Client: The target is a FeoB-type G domain-containing protein: MKILLMGHPNVGKSVFFNRLTGANVIESNYSGTTVDYTRGYMSLEGKEVEVVDVPGTFSLDPKDKAEEVAVAMLKEAKDAYVICVIDSSKLERGLYLALQIIEEGYSVIIALNMDDVAEDKNIEIDNQKLEQILGVPVVSTIAVENIGISNVISRLKDAKPVDVEDITARGVGAA

The starting antibody Fv, numbered sequentially along its heavy (H:) and light (L:) chains, is: VH: QVQLVQSGAEVKKPGASVKVSCKASGYTFAYYFMHWVRQAPGQGLEWMGYIYALIDETKYNEKFRGKATMTSDTSASTAYMELSSLRSDDTAVYYCARLALIRGEDDYWGQGTTVTVSS VL: DIVMTQSPSTLSASVGDRVTITCKASQDIDPDLAWYQQKPGKAPKLLISDANRLQSGVPSRFSGSGSGTEFTLTISSLQPDDFATYFCQQYDSYPLTFGQGTKLEIK

Consultant: Every structure and binding effect we discuss is computed, not measured.

Client: How would you characterise the impact of H:A30V/H:R103P on the bound state?

Consultant: It is predicted to be stabilised, making this variant the incumbent. In CDR-H1, H:Val30 grazes target Gly171, where alanine had no lasting contact. In CDR-H3, H:Pro103 stays against target Phe58 but gives up arginine's salt bridge to Asp64. Framework H:Thr74 also gains contacts with target Val172 and Ala175. Neither mutation can be credited alone.

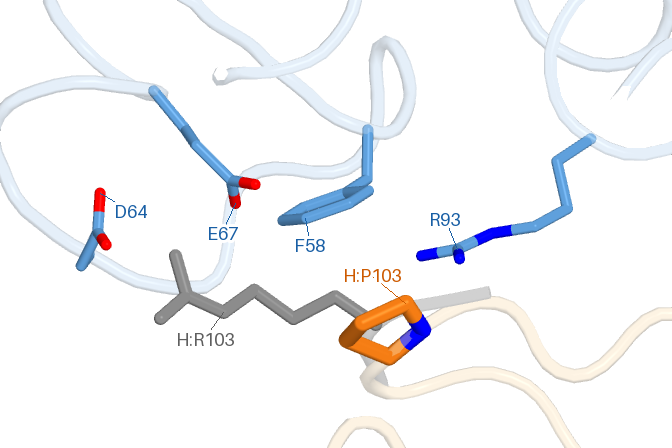
H:R103P is shown with the old side chain gray, the new one orange, and target Phe58, Asp64, Glu67 and Arg93 blue. Here and below, any dashes link polar atoms that lie close in one sampled model; a bond that most other predictions lack is treated as absent in the text.

Client: Relative to the incumbent, is H:P103M/L:D32Q a tighter or looser binder?

Consultant: Much looser, by prediction. H:Met103 only brushes target Phe58 and Arg93, whereas proline rested against Phe58. In CDR-L1, L:Gln32 touches target Lys90 but loses aspartate's salt bridges to Lys90 and Arg93. Either loss could contribute.

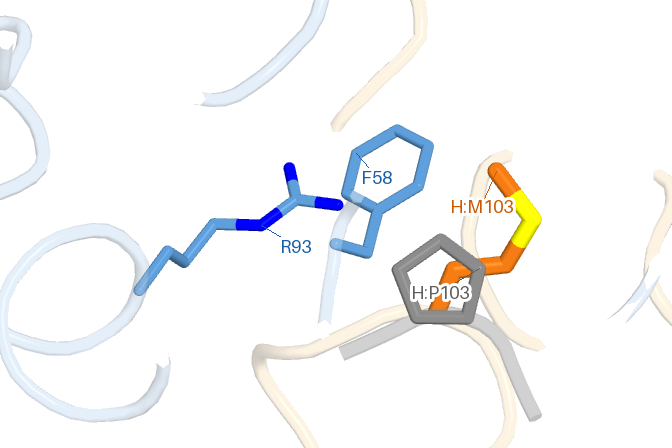
H:P103M is shown with target Phe58 and Arg93.

Client: How does binding shift, if at all, with H:L54Y/H:I55D?

Consultant: Predicted binding drops sharply. In the incumbent's CDR-H2, H:Leu54 meets target Ile133, and H:Ile55 lies along helical Lys129 and Leu130. The variant cannot be placed reliably, so its contacts are unknown. Added bulk and charge may suit this largely nonpolar patch poorly.

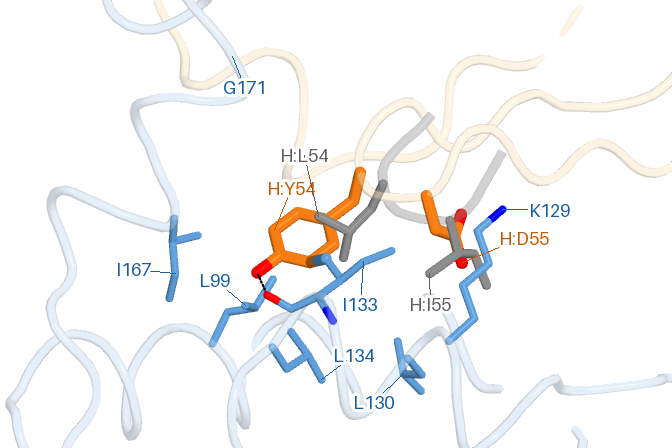
H:L54Y/H:I55D is shown with target residues including Lys129, Leu130 and Ile133.

Client: Would you expect H:Y31L/L:L96F to loosen the hold on the target?

Consultant: No, the modelled hold tightens, and both mutations carry forward. H:Tyr31 lay against target Leu99 and Ile167 and hydrogen-bonded to Thr168; leucine only skims them. However, H:Thr28 and H:Val30 now reach target Thr168, and H:Ile55 reaches Ile133, so the smaller residue may let its neighbours settle. In CDR-L3, neither L:Leu96 nor L:Phe96 holds a target contact, so any contribution there is presumably indirect.

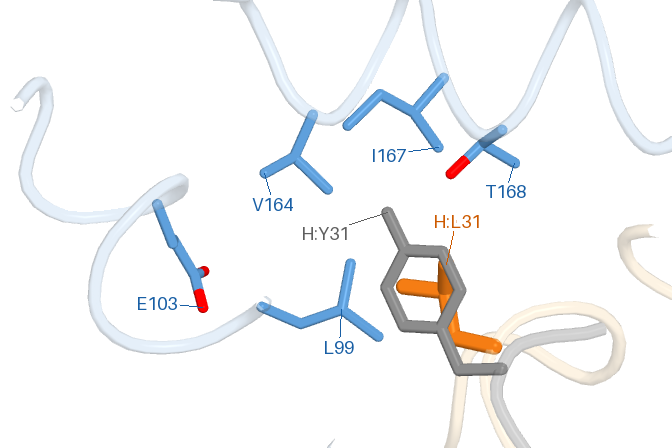
H:Y31L is shown with target residues including Leu99, Ile167 and Thr168.

Client: What does H:L101E do to the bound state?

Consultant: It is predicted to destabilise it. H:Leu101 in CDR-H3 rests against helical target Glu92 and Arg93. Glutamate makes a backbone hydrogen bond to Arg93 but brings negative charge beside Glu92, which loses its hydrogen bond with H:His35. Repulsion is the likely cost.

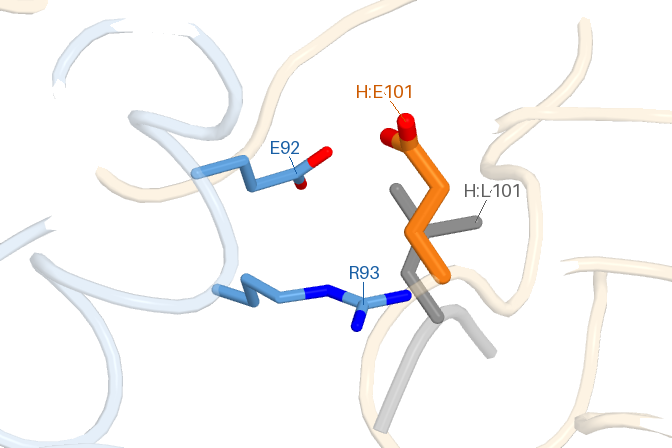
H:L101E is shown with target Glu92 and Arg93.

Client: Is L:R53P/L:Y94T tighter or looser than the incumbent?

Consultant: Looser, as computed. Proline in CDR-L2 loses arginine's faint contact with target Lys63. In CDR-L3, threonine trades tyrosine's contact with target Ile123 for hydrogen bonds to Lys121 and Asn122. The links from H:His35 to target Glu92 and from L:Asp32 to Arg93 also disappear. The new bonds apparently fail to compensate.

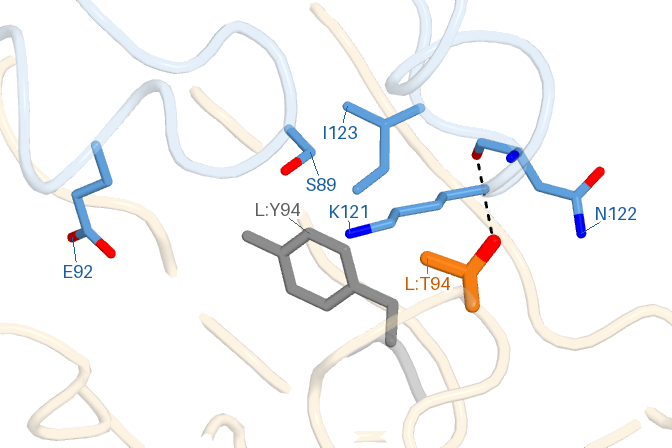
L:Y94T is shown with target residues including Lys121, Asn122 and Ile123.

Client: Which way, if any, does H:Y52L/H:L54W move binding?

Consultant: Far downward, in the prediction. H:Trp54 spreads over target Leu95, Leu130, Ile133 and Leu134, where leucine met Ile133 and Ile167. But H:Leu52 loses tyrosine's contact with target Leu95, and H:Ile55 leaves Ile133. The large ring may displace its neighbours, or the missing tyrosine may matter more.

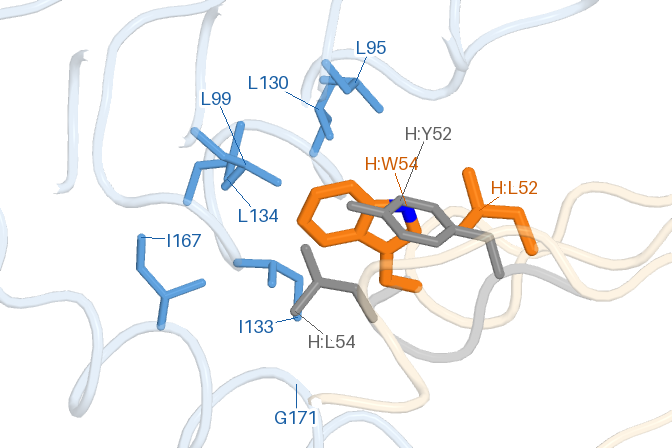
H:Y52L/H:L54W is shown with target residues including Leu95, Leu130, Ile133 and Leu134.

Client: Would L:D92Q weaken the hold?

Consultant: No, the predicted hold is about the same, and the incumbent stays. This CDR-L3 position swaps a salt bridge with target loop residue Lys90 for a hydrogen bond, suggesting that a neutral polar partner suffices.

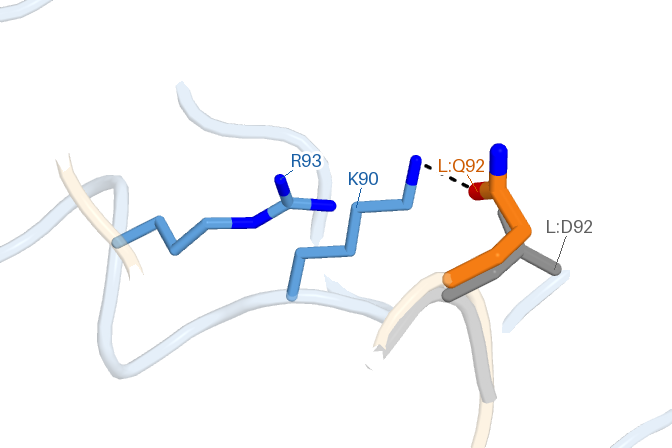
L:D92Q is shown with target Lys90 and Arg93.

Client: How does H:Y32K/L:D32S affect the bound state?

Consultant: The computed complex is less stable. H:Tyr32 in CDR-H1 leans on target Tyr96, which lysine hardly reaches. L:Ser32 replaces the salt bridges to target Lys90 and Arg93 with a hydrogen bond to Arg93, and L:Tyr91 stops resting against that arginine. Poorer coverage at either site could be responsible.

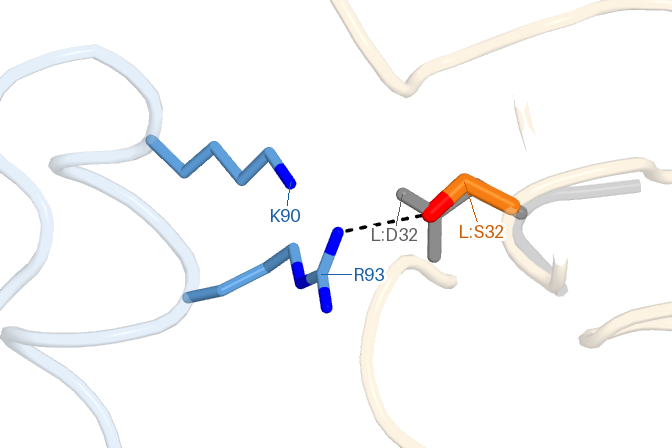
L:D32S is shown with target Lys90 and Arg93.

Client: Does L:Y94M bind more tightly or more loosely?

Consultant: More loosely, by prediction. Methionine finds no lasting contact where tyrosine lay against target Ile123, and packing around Arg93 thins too. As a lone mutation, it suggests that tyrosine's rigid ring suits this loop better than a flexible chain.

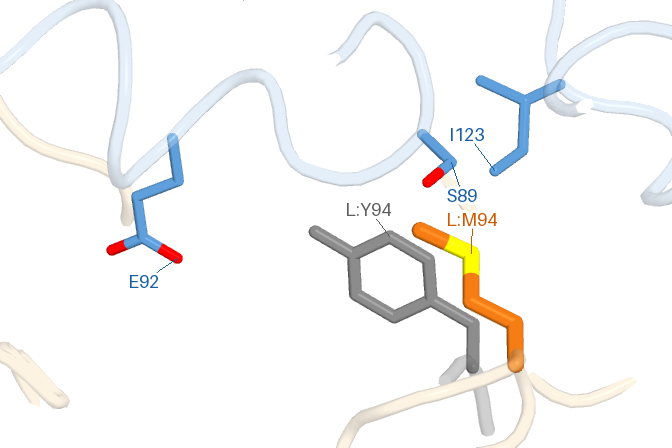
L:Y94M is shown with target Ser89, Glu92 and Ile123.

Client: Can you tell me whether binding shifts with L:D32K/L:D92Y?

Consultant: It is predicted to fall steeply. Both aspartates paired with target Lys90, and L:Asp32 also with Arg93. The variant's placement is too uncertain to assign contacts, but removing both acids and adding lysine beside a positive patch plausibly causes repulsion.

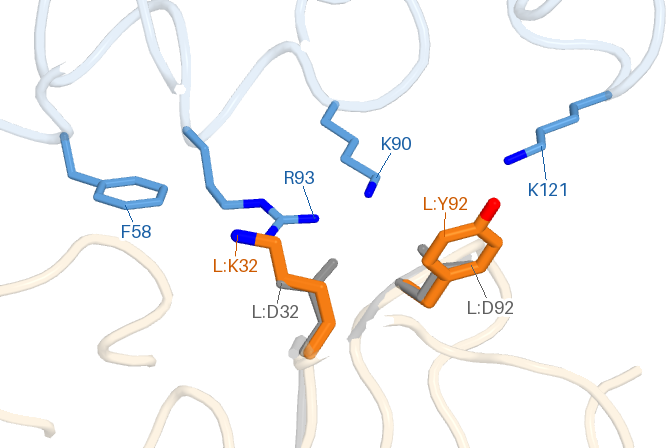
L:D32K/L:D92Y is overlaid on the incumbent's pose, with target Phe58, Lys90, Arg93 and Lys121.

Client: Do you expect H:L31N/H:F33P to loosen the grip?

Consultant: No, the modelled grip is roughly unchanged, so neither CDR-H1 mutation is kept. Of leucine's light contacts, H:Asn31 retains only target Leu99, while H:Pro33 meets Glu92 as phenylalanine did. The pose moves: H:Tyr50 and H:Tyr52 reach target Glu92, while its bond to H:His35 and the contacts with target Thr168 go. Gains and losses may cancel.

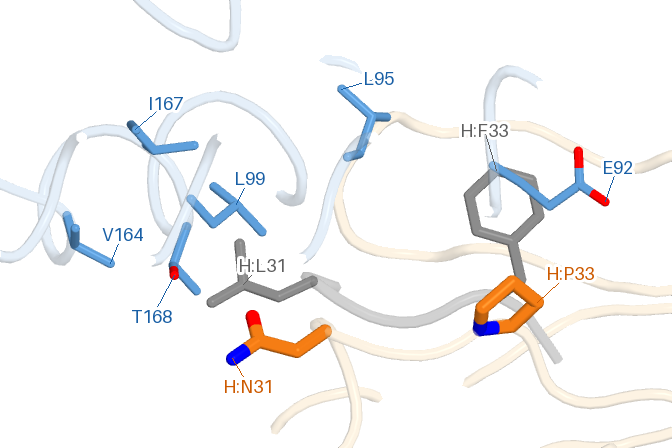
H:L31N/H:F33P is shown with target residues including Glu92, Leu99 and Thr168.

Client: What is the impact of H:E105D on the bound state?

Consultant: Its predicted stability is essentially unaltered, and glutamate stays. The shorter CDR-H3 side chain only grazes target Tyr96, which glutamate lay against, so that contact probably contributes little.

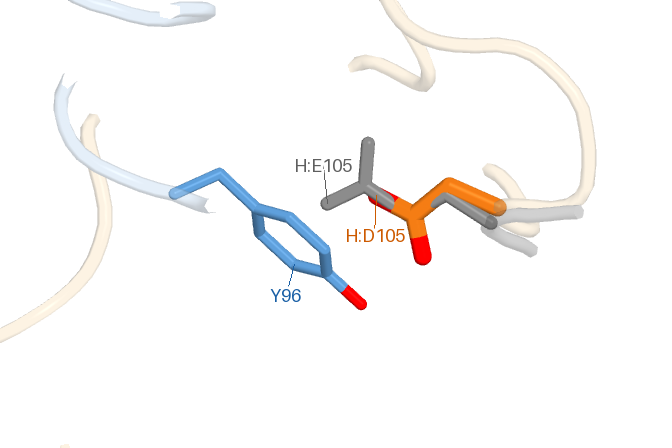
H:E105D is shown with target Tyr96.

Client: Against the incumbent, is H:Y52W/H:I102L tighter or looser?

Consultant: Far looser, as modelled. H:Trp52 keeps target Leu95 and adds Leu130. In CDR-H3, H:Leu102 keeps target Arg93 and Tyr96 and adds Phe58, while H:Glu105 leaves Tyr96. These contacts do not explain so large a drop.

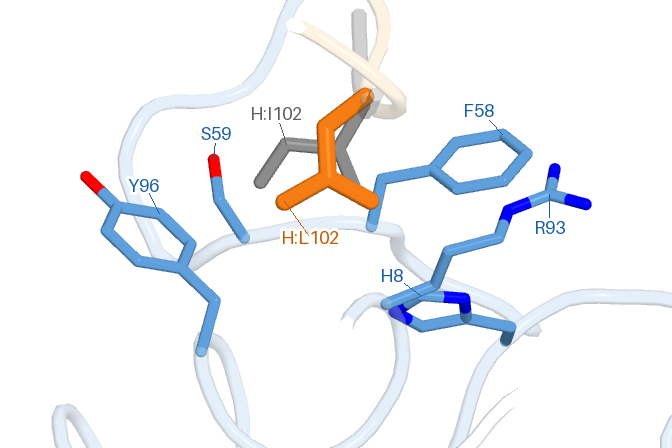
H:I102L is shown with target residues including Phe58, Arg93 and Tyr96.

Client: How, if at all, does L:D32Y shift binding?

Consultant: Predicted binding hardly moves, and aspartate stays. Tyrosine lies against target Lys90 and Arg93 instead of forming salt bridges. Aromatic rings can pair well with positive side chains, which may make up for the lost charge.

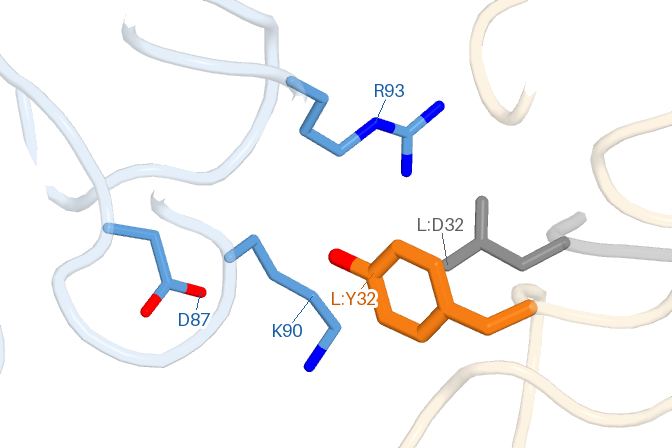
L:D32Y is shown with target Asp87, Lys90 and Arg93.

Client: Would you expect L:R53Y to loosen the hold?

Consultant: No, it is predicted to tighten it, and this becomes the incumbent. Arginine in CDR-L2 only brushed target loop residue Lys63, whereas tyrosine settles against it. A neutral ring probably suits that lysine better than another positive charge, even though H:Leu101 slips off target Arg93.

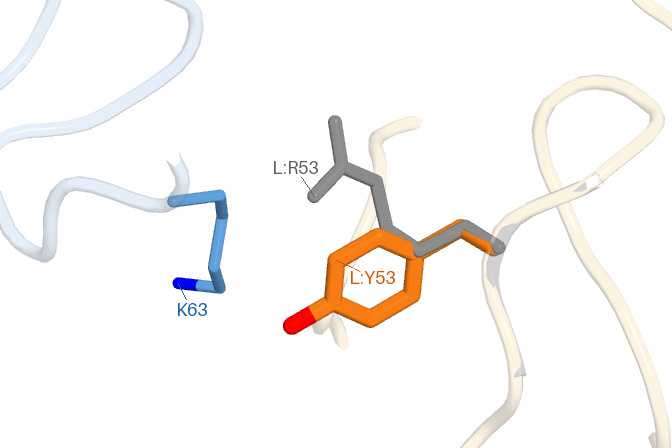
L:R53Y is shown with target Lys63.

Client: Which design is best overall?

Consultant: The one carrying H:A30V/H:Y31L/H:R103P/L:R53Y/L:L96F, predicted to bind far better than the start, with a confidently modelled interface: VH: QVQLVQSGAEVKKPGASVKVSCKASGYTFVLYFMHWVRQAPGQGLEWMGYIYALIDETKYNEKFRGKATMTSDTSASTAYMELSSLRSDDTAVYYCARLALIPGEDDYWGQGTTVTVSS VL: DIVMTQSPSTLSASVGDRVTITCKASQDIDPDLAWYQQKPGKAPKLLISDANYLQSGVPSRFSGSGSGTEFTLTISSLQPDDFATYFCQQYDSYPFTFGQGTKLEIK

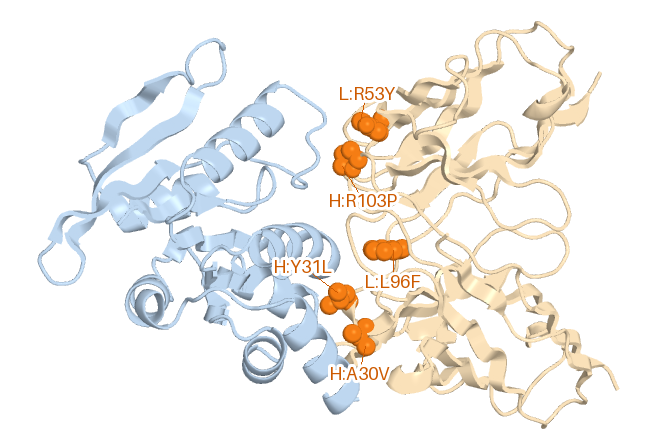
The final complex shows the target pale blue, the binder pale orange and the mutated side chains as orange spheres.

Client: What does this target want from a binder?

Consultant: The predictions favour nonpolar contact along its helices: H:Tyr52 on target Leu95, medium-sized H:Leu54 and H:Ile55 around Ile133, and small H:Thr28 and H:Val30 on Thr168. H:Ile102 and H:Pro103 cover target Phe58, while uncharged H:Leu101 and hydrogen-bonding H:His35 meet target Glu92.

On the light chain, they favour the rings of L:Tyr53 and L:Tyr94 against target Lys63 and Ile123. L:Asp32 and L:Asp92 suit the target's Lys90 and Arg93 patch, though L:Tyr32 or L:Gln92 is tolerated individually.

They disfavour an acid beside target Glu92 and the replacement of L:Tyr94. On the less specific evidence of paired mutations, they also argue against a positive residue facing target Lys90 and Arg93, and against extra bulk or charge in CDR-H2.